The surface covered by this minibinder lay mostly on helices of its target, a DUF3837 domain-containing protein from Eubacteriales, shown here as what may be a single domain. It mixed nonpolar side chains with charged and polar ones, and the binder, 64 residues long, met it with its first and third helices and nearby loops. Structures and outcomes alike were computed, with the effect of each change inferred from a predicted interface and never measured.

Target sequence: MSKELTTEQKLMQATQYGLLIYAGQRKIHDEDERLKLEKIANEIGEYWGLEEPVAGYPELFEEITLQGLCRYASEMQYTHGETERERIKEVLDLAYEMKKHWSE

Starting binder: MSKISKSFSLFLDILFDVVYNGTEITEEEAEELIDKLREESSSKYYEDDDFEDIIYYFLLKFFN

Predicted complex (target, then binder):
């Protein structure tokens, strides 16, 4: 019944928004690339129990999004160990590409 | 104002170097990076103790 989010859940929810904003900013035409971003956002929502996006974007969403991706990669390592090493690298690769885009 | 602080940008460059090139970083270097992040950040997410533990873990333990 409660909808109050922890600080960690707020970070990860903001990360979901940042991924969607990034996809829009890149004007990604390739459906496979867009689905990849959406899949990561959905996985984050499932892991932290996030239901629906909150309206609006946080200020400084770019850096907050990158923080959240690093947090998600760390959580994959913690919960799944080295069997997720390649997926952890995929998430970190995405974060680096997003950093380059937002740094222009 | 930059969308990404210089210290966080440096952190990501170092993290990428550790992950893909096997670069090692000392605890002292990691602590200096964390201090820089705290100094430049106004976001409460940067001051999260769990995030600092993540930085130490990634830089010193998981990928080295």
């Amino acid at each position: 019944m409660s909808k109050e989010l922890t600080t960690e859940q707020k970070l990860m929810q903001a990360t979901q928004y940042g991924l969607l904003i990034y996809a829009g900013q890149r004007k990604i035409h390739d459906e496979d690339e867009r689905l990849k971003l959406e899949k990561i956002a959905n996985e984050i929502g499932e892991y932290w129990g996030l239901e629906e996006p909150v309206a609006g974007y946080p200020e400084l969403f770019e850096e907050i999004t990158l923080q959240g991706l690093c947090r998600y990669a760390s959580e994959m390592q913690y919960t799944h160990g080295e069997t997720e090493r390649e997926r952890i690298k995929e998430v970190l690769d995405l974060a680096y590409e997003m950093k380059k885009h937002w740094s222009e | 104002m930059s969308k990404i602080s210089k210290s966080f940008s440096l952190f990501l460059d170092i993290l990428f170097d550790v992950v893909y090139n096997g670069t090692e970083i000392t605890e002292e270097e990691a602590e200096e990076l964390i201090d820089k992040l705290r100094e430049e950040s106004s976001s409460k997410y940067y001051e999260d103790d769990d995030f600092e533990d993540i930085i130490y873990y990634f830089l010193l333990k998981f990928f080295n």

Each mutant was made from, and compared with, the best design up to that point, called the parent. Residues belong to the binder unless assigned to the target.

## F16H and F51I

F16, in the first helix, rested against target Y96, and F51, in the third, against target Q67. With both replaced, predicted affinity went up, and the mutant became the parent. H16 and I51 kept the same partners. L15 and F58 gained contact with target L92, and I54 with target C70, although Y20 lost its hydrogen bond to target D93. The smaller side chains may have let the helices settle closer, but neither replacement was tested alone.

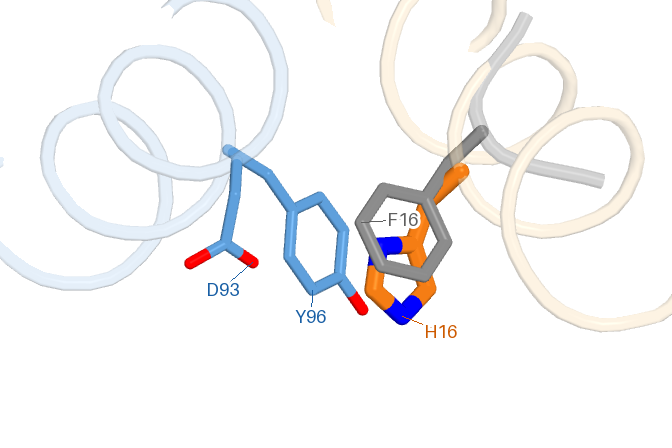
F16H beside target D93 and Y96, with the old side chain in gray, the new one in orange and target residues in blue. Throughout, dashed lines are the polar contacts of just the one model drawn; only those that persist from model to model count as bonds in the text.

## E47Y and N64Q

Neither E47, in the loop before the third helix, nor the terminal N64 held on to the target. Put simply, the two replacements made the binder stick far more tightly in the prediction, and both were carried forward. Y47 merely grazed target Q67, and Q64 stayed free. However, the backbone of neighboring Y46 gained a hydrogen bond to target Q67, while S9 came against target K99 and L12 traded target L66 for A95. The benefit was probably indirect and could not be assigned to either replacement.

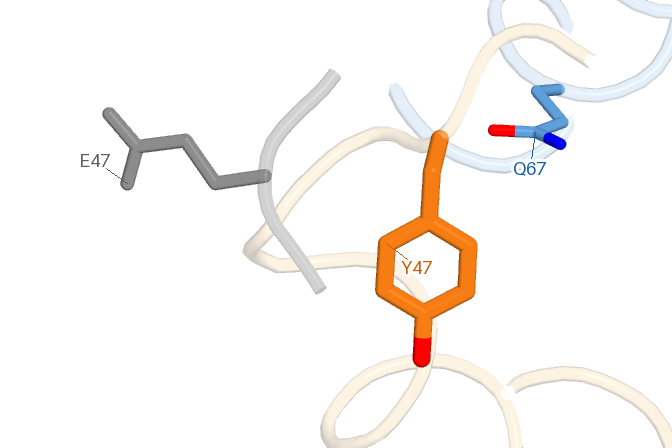
E47Y near target Q67, with the old binder laid onto the new pose.

## D53S and F58L

Both positions lay in the third helix, where D53 had no lasting partner and F58 spanned target A73, S74, I88 and L92. Once they were replaced, the modelled grip was far looser, and the parent was kept. S53 stayed clear of the target, and L58 reached only target C70 and S74. Leucine apparently could not bridge the patch as the ring had, though losing the charge at 53 may also have mattered.

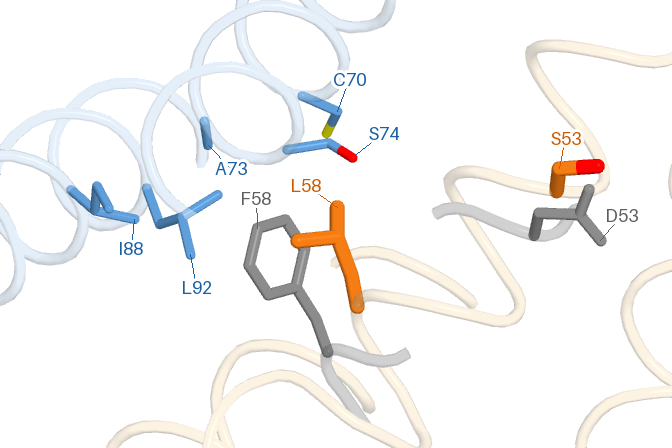
F58L and D53S, with target C70, A73, S74, I88 and L92.

## S7A and F58L

The same replacement of the F58 ring was paired with one at S7, a first-helix residue with no regular target contact. Predicted affinity went down, plainly but less steeply, and the mutant was set aside. A7 found no partner, and L58 touched just target C70. The recurring loss of target I88 and L92 cast suspicion on the leucine without isolating it.

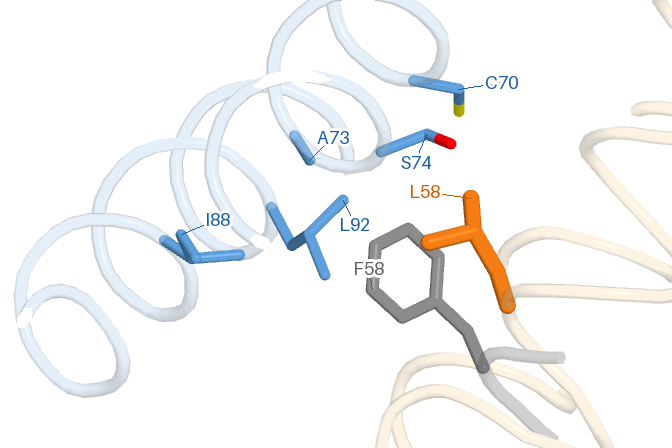
F58L with target C70, A73, S74, I88 and L92.

## I55L

I55, in the third helix, made no persistent contact with the target. Exchanging it for its isomer was predicted to make the binder stick far less tightly, so isoleucine stayed. L55 reached target C70, but S9 no longer lay against target K99, nor L12 against target A95, nor Y46 against target L11. Moving the side-chain branch may have altered how the binder's helices fitted together, trading established contacts for a new one.

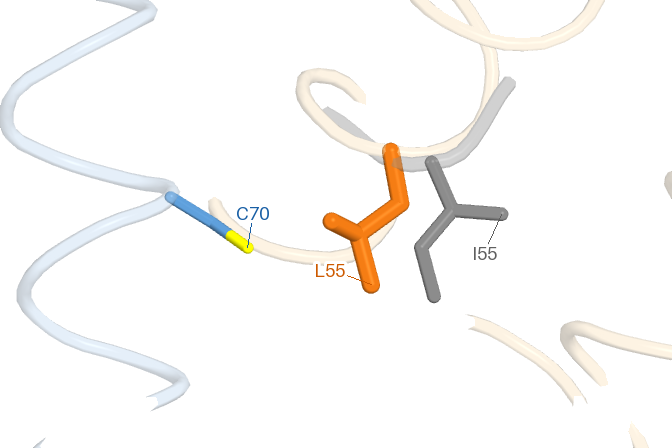
I55L beside target C70.

## F58L and F62I

Here F58, on its largely nonpolar patch, was replaced together with F62, which lay against target Q77, R85 and I88 and hydrogen-bonded to that arginine through its backbone. With both replacements made, the computed grip was about as tight as before, and the parent was retained. L58 touched target C70 and S74, and I62 only target I88. The contacts did not explain why these losses cost so little, but F58L evidently was not harmful in every setting.

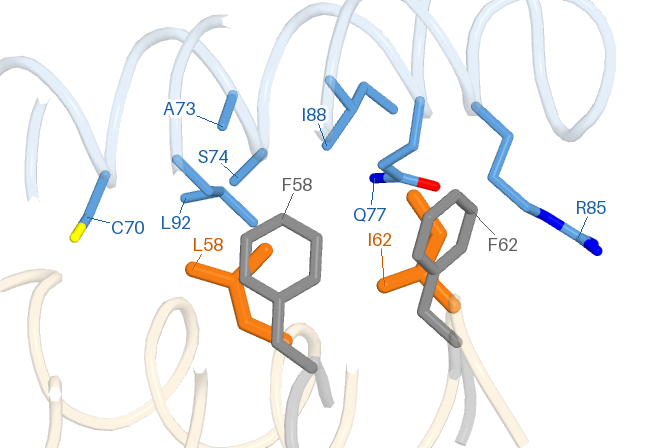
F58L and F62I with target C70, A73, S74, Q77, R85, I88 and L92.

## Y20A and F58W

Y20, in the first helix, leaned on target D93, while F58 covered target A73, S74, I88 and L92. Predicted affinity fell sharply for the double mutant, which was dropped. A20 only brushed target K89. W58 kept most of the old partners but exchanged target I88 for C70, and I4 lost target W102. An oversized ring at 58, the missing ring at 20, or both could have been responsible.

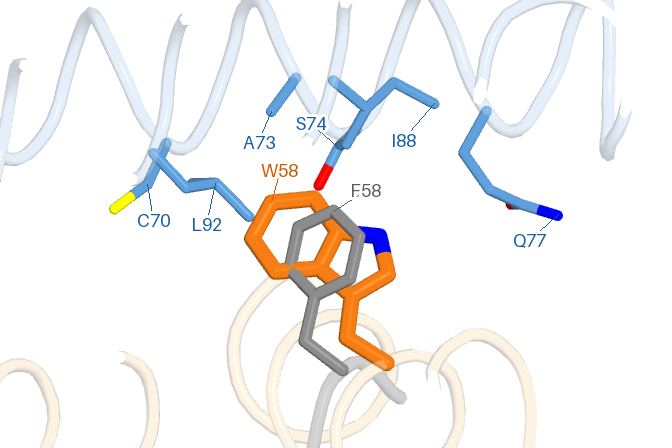
F58W with target C70, A73, S74, Q77, I88 and L92.

## E24K

E24 sat in the loop after the first helix, away from the target. In short, reversing its charge made the binder stick more tightly in the model, and this mutant became the parent. K24 had no target partner either, and no contacts changed elsewhere, so the interface offered no explanation. Easing repulsion within a very acidic binder was one possibility.

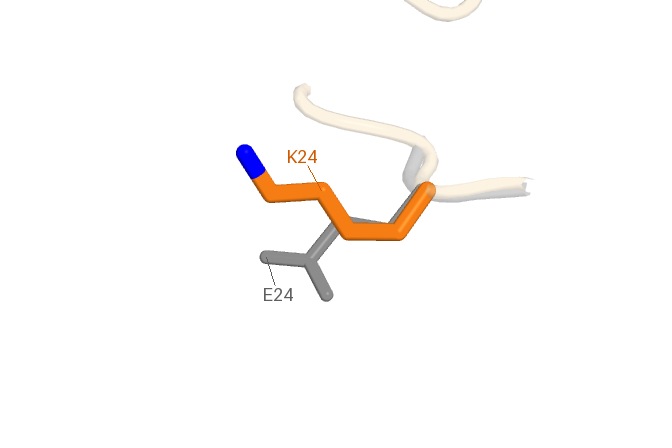
E24K, with no target residue close enough to be drawn.

## D48E and F62Y

The loop residue D48 formed a salt bridge with target R71 and a backbone hydrogen bond with target Q67, and F62 lay among target Q77, R85 and I88. After both were replaced, the expected grip was much looser, and the parent stood. Y62 preserved the old contacts, whereas E48 lost its partners and Y46 let go of target Q67. This suggested that the longer acid did not fit the loop despite its unchanged charge, though a cost from the tyrosine hydroxyl was not excluded.

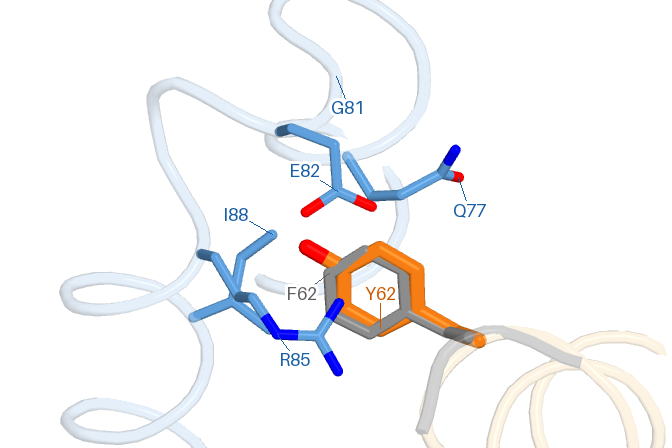
F62Y with target Q77, G81, E82, R85 and I88.

## D50A

D50, early in the third helix, lay against target R71 and formed a salt bridge with it. Predicted affinity dropped steeply with alanine there, and the replacement was discarded. A50 scarcely reached the arginine, and Y45 lost target E63. Because the replacement came alone, it offered good evidence that this position needed its carboxylate to pair with the target's positive charge.

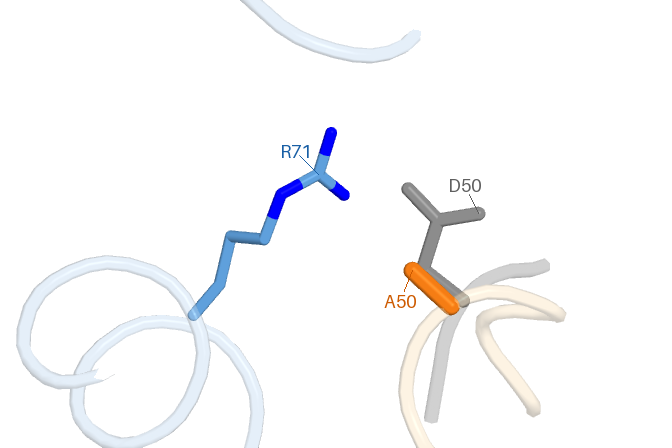
D50A beside target R71.

## I4R

I4, in the N-terminal loop, nestled among target E62, L66, K99 and W102. In plain terms, arginine there was predicted to make the binder stick far less tightly, and it was not kept. R4 just grazed target E62, K3 lost that same residue, and S5 lost its hydrogen bonds to target E63. A long cation probably suited neither the nonpolar groups nor the target lysine, and its displacement seemed to take the neighboring residues along.

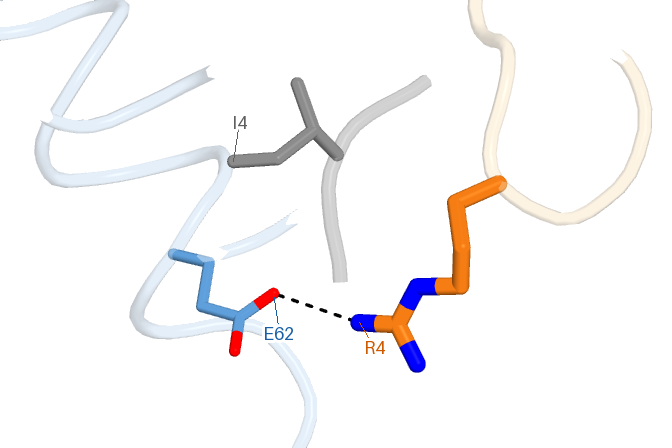
I4R near target E62, with the old binder laid onto the new pose.

## F62D

The ring of F62, near the binder's C terminus, lay against target Q77, R85 and I88. With aspartate in its place, the modelled grip became far looser, and the parent was unchanged. D62 made only glancing contact with target R85, and the binder moved on the target, losing contacts as distant as that of I4 with target W102. Since isoleucine had been tolerated alongside F58L, the site seemed to want nonpolar bulk, even with an arginine nearby.

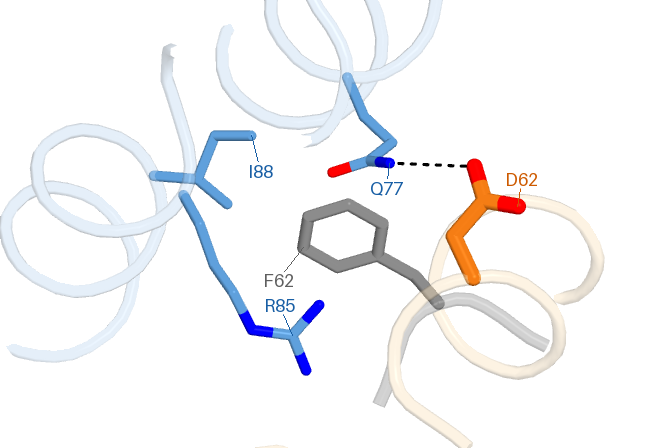
F62D with target Q77, R85 and I88.

## Y57P

Y57, in the third helix, both rested on target Q77 and hydrogen-bonded to it. Predicted affinity was much lower with proline, which was rejected. P57 had no lasting contact, the binder sat differently, and Y46 lost its backbone hydrogen bond to target Q67. Proline lacks the amide hydrogen that a helix needs, so a distorted backbone may have compounded the loss of the tyrosine.

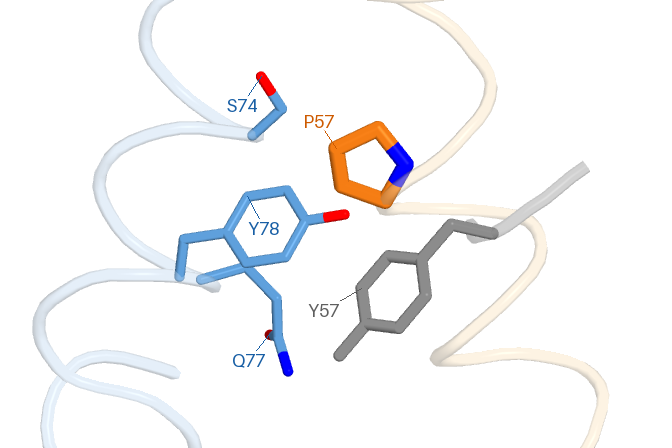
Y57P with target S74, Q77 and Y78.

## F8Y and F58H

F8, in the first helix, contacted target E63, L66 and Q67, and F58 contacted target A73, S74, I88 and L92. Put simply, the pair of replacements made the binder stick far less tightly in the prediction, and neither was adopted. The mutant could not be placed reliably on the target, so its contacts were unknown. Both new rings were more polar and may have been costly to bury, but their effects could not be separated.

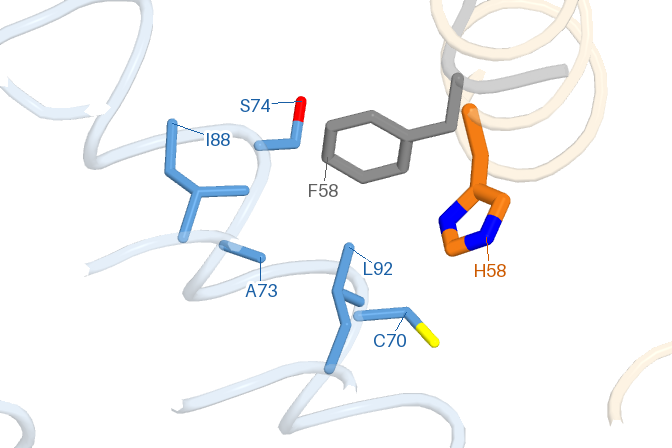
F58H with target C70, A73, S74, I88 and L92, the mutant laid onto the earlier design's pose.

## L12M

L12, in the first helix, lay against target A95 and K99. Once it became methionine, the computed grip was far looser, so leucine remained. M12 kept both partners and added target L66 and Y96, but I4 lost target W102 and Y46 lost its hydrogen bond to target Q67. The longer, more flexible chain may have gained its contacts by nudging the rest of the interface out of place.

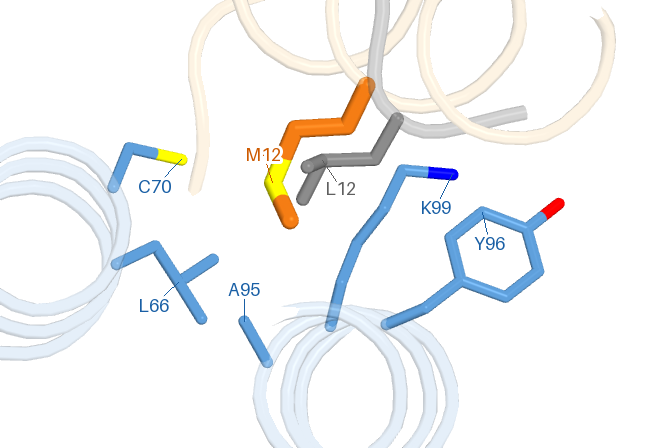
L12M with target L66, C70, A95, Y96 and K99.

## S9T and D13I

These residues, a turn apart in the first helix, both engaged target K99, S9 through a hydrogen bond and D13 through a salt bridge. Predicted affinity went far down, and the mutant was abandoned. No trustworthy arrangement of the complex emerged. Isoleucine could not pair with the lysine's charge, a plausible cause, although threonine's extra methyl group might also have interfered.

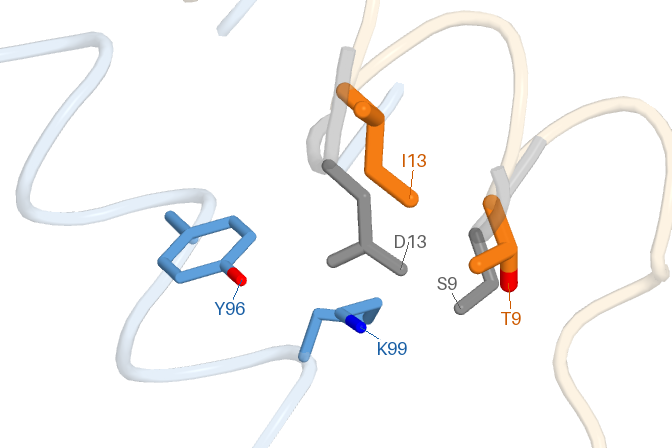
S9T and D13I with target Y96 and K99.

## F11N

F11, in the first helix, made only marginal contact with target C70. In short, asparagine there was expected to make the binder stick far less tightly, and phenylalanine was retained. The binder's position became too uncertain to describe. So slight a contact hardly accounted for the loss, and the ring may instead have supported the binder's own hydrophobic core.

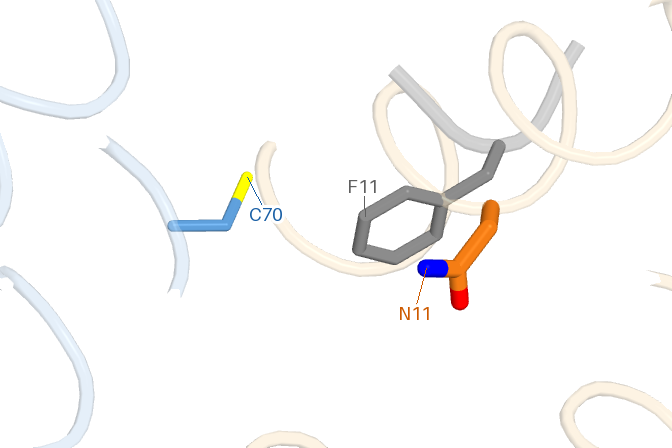
F11N beside target C70.

## L15M and D48N

L15, in the first helix, touched target L92, while D48 bonded to target Q67 and R71. With both replaced, the modelled grip was much looser, and the parent was kept. M15 still touched target L92, but N48 lost the salt bridge and backbone hydrogen bond, and Y46 lost its own bond to target Q67. Together with the D48E mutant, this suggested that both the charge and the length of aspartate mattered, although neither replacement at 48 came alone.

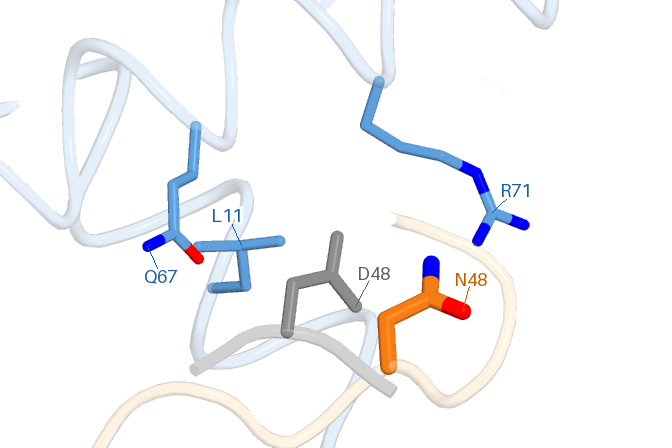
D48N with target L11, Q67 and R71.

## K3Q and F8W

K3, in the N-terminal loop, rested against target E62, and F8 against target E63, L66 and Q67. Predicted affinity fell a long way, and the replacements were not carried forward. Q3 gained hydrogen bonds to target F61 and E62, and W8 exchanged target L66 for C70, but Y46 lost target Q67 altogether. The larger ring may have crowded that glutamine, though the charge lost at 3 could also have contributed.

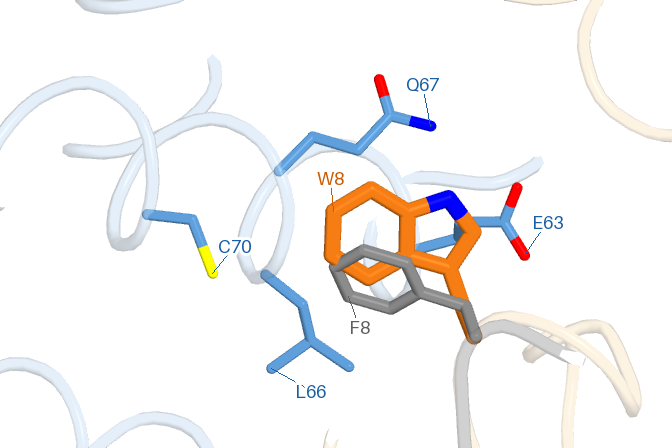
F8W with target E63, L66, Q67 and C70.

## The resulting binder

The best design overall was the E24K mutant, which also carried F16H, E47Y, F51I and N64Q. It was predicted to bind far better than the starting binder, with a confidently modelled interface.

Final binder: MSKISKSFSLFLDILHDVVYNGTKITEEEAEELIDKLREESSSKYYYDDDIEDIIYYFLLKFFQ

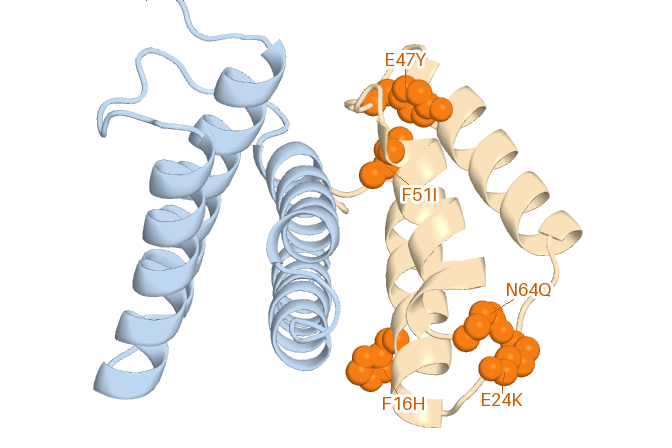
The whole final complex, with the target in pale blue, the binder in pale orange and side chains that differ from the start as orange spheres.

The predictions favored nonpolar side chains of closely matched shape: isoleucine at 4 against target L66 and W102, leucine at 12 against target A95, and phenylalanine at 8 beside target L66 and Q67. Phenylalanines at 58 and 62 covered the region around target I88, although a leucine and isoleucine pair did about as well. F11 and I55 were best left alone despite having little direct contact.

Among polar contacts, the predictions favored aspartates at 48 and 50 facing target R71, S9 and D13 facing target K99, Y57 against target Q77, and a loop that let the Y46 backbone bond to target Q67. The evidence for D50 was the most direct. The predictions argued against charges at the nonpolar positions 4 and 62, proline in the third helix, removal of salt bridges, and longer or bulkier side chains that won new contacts while disturbing established ones.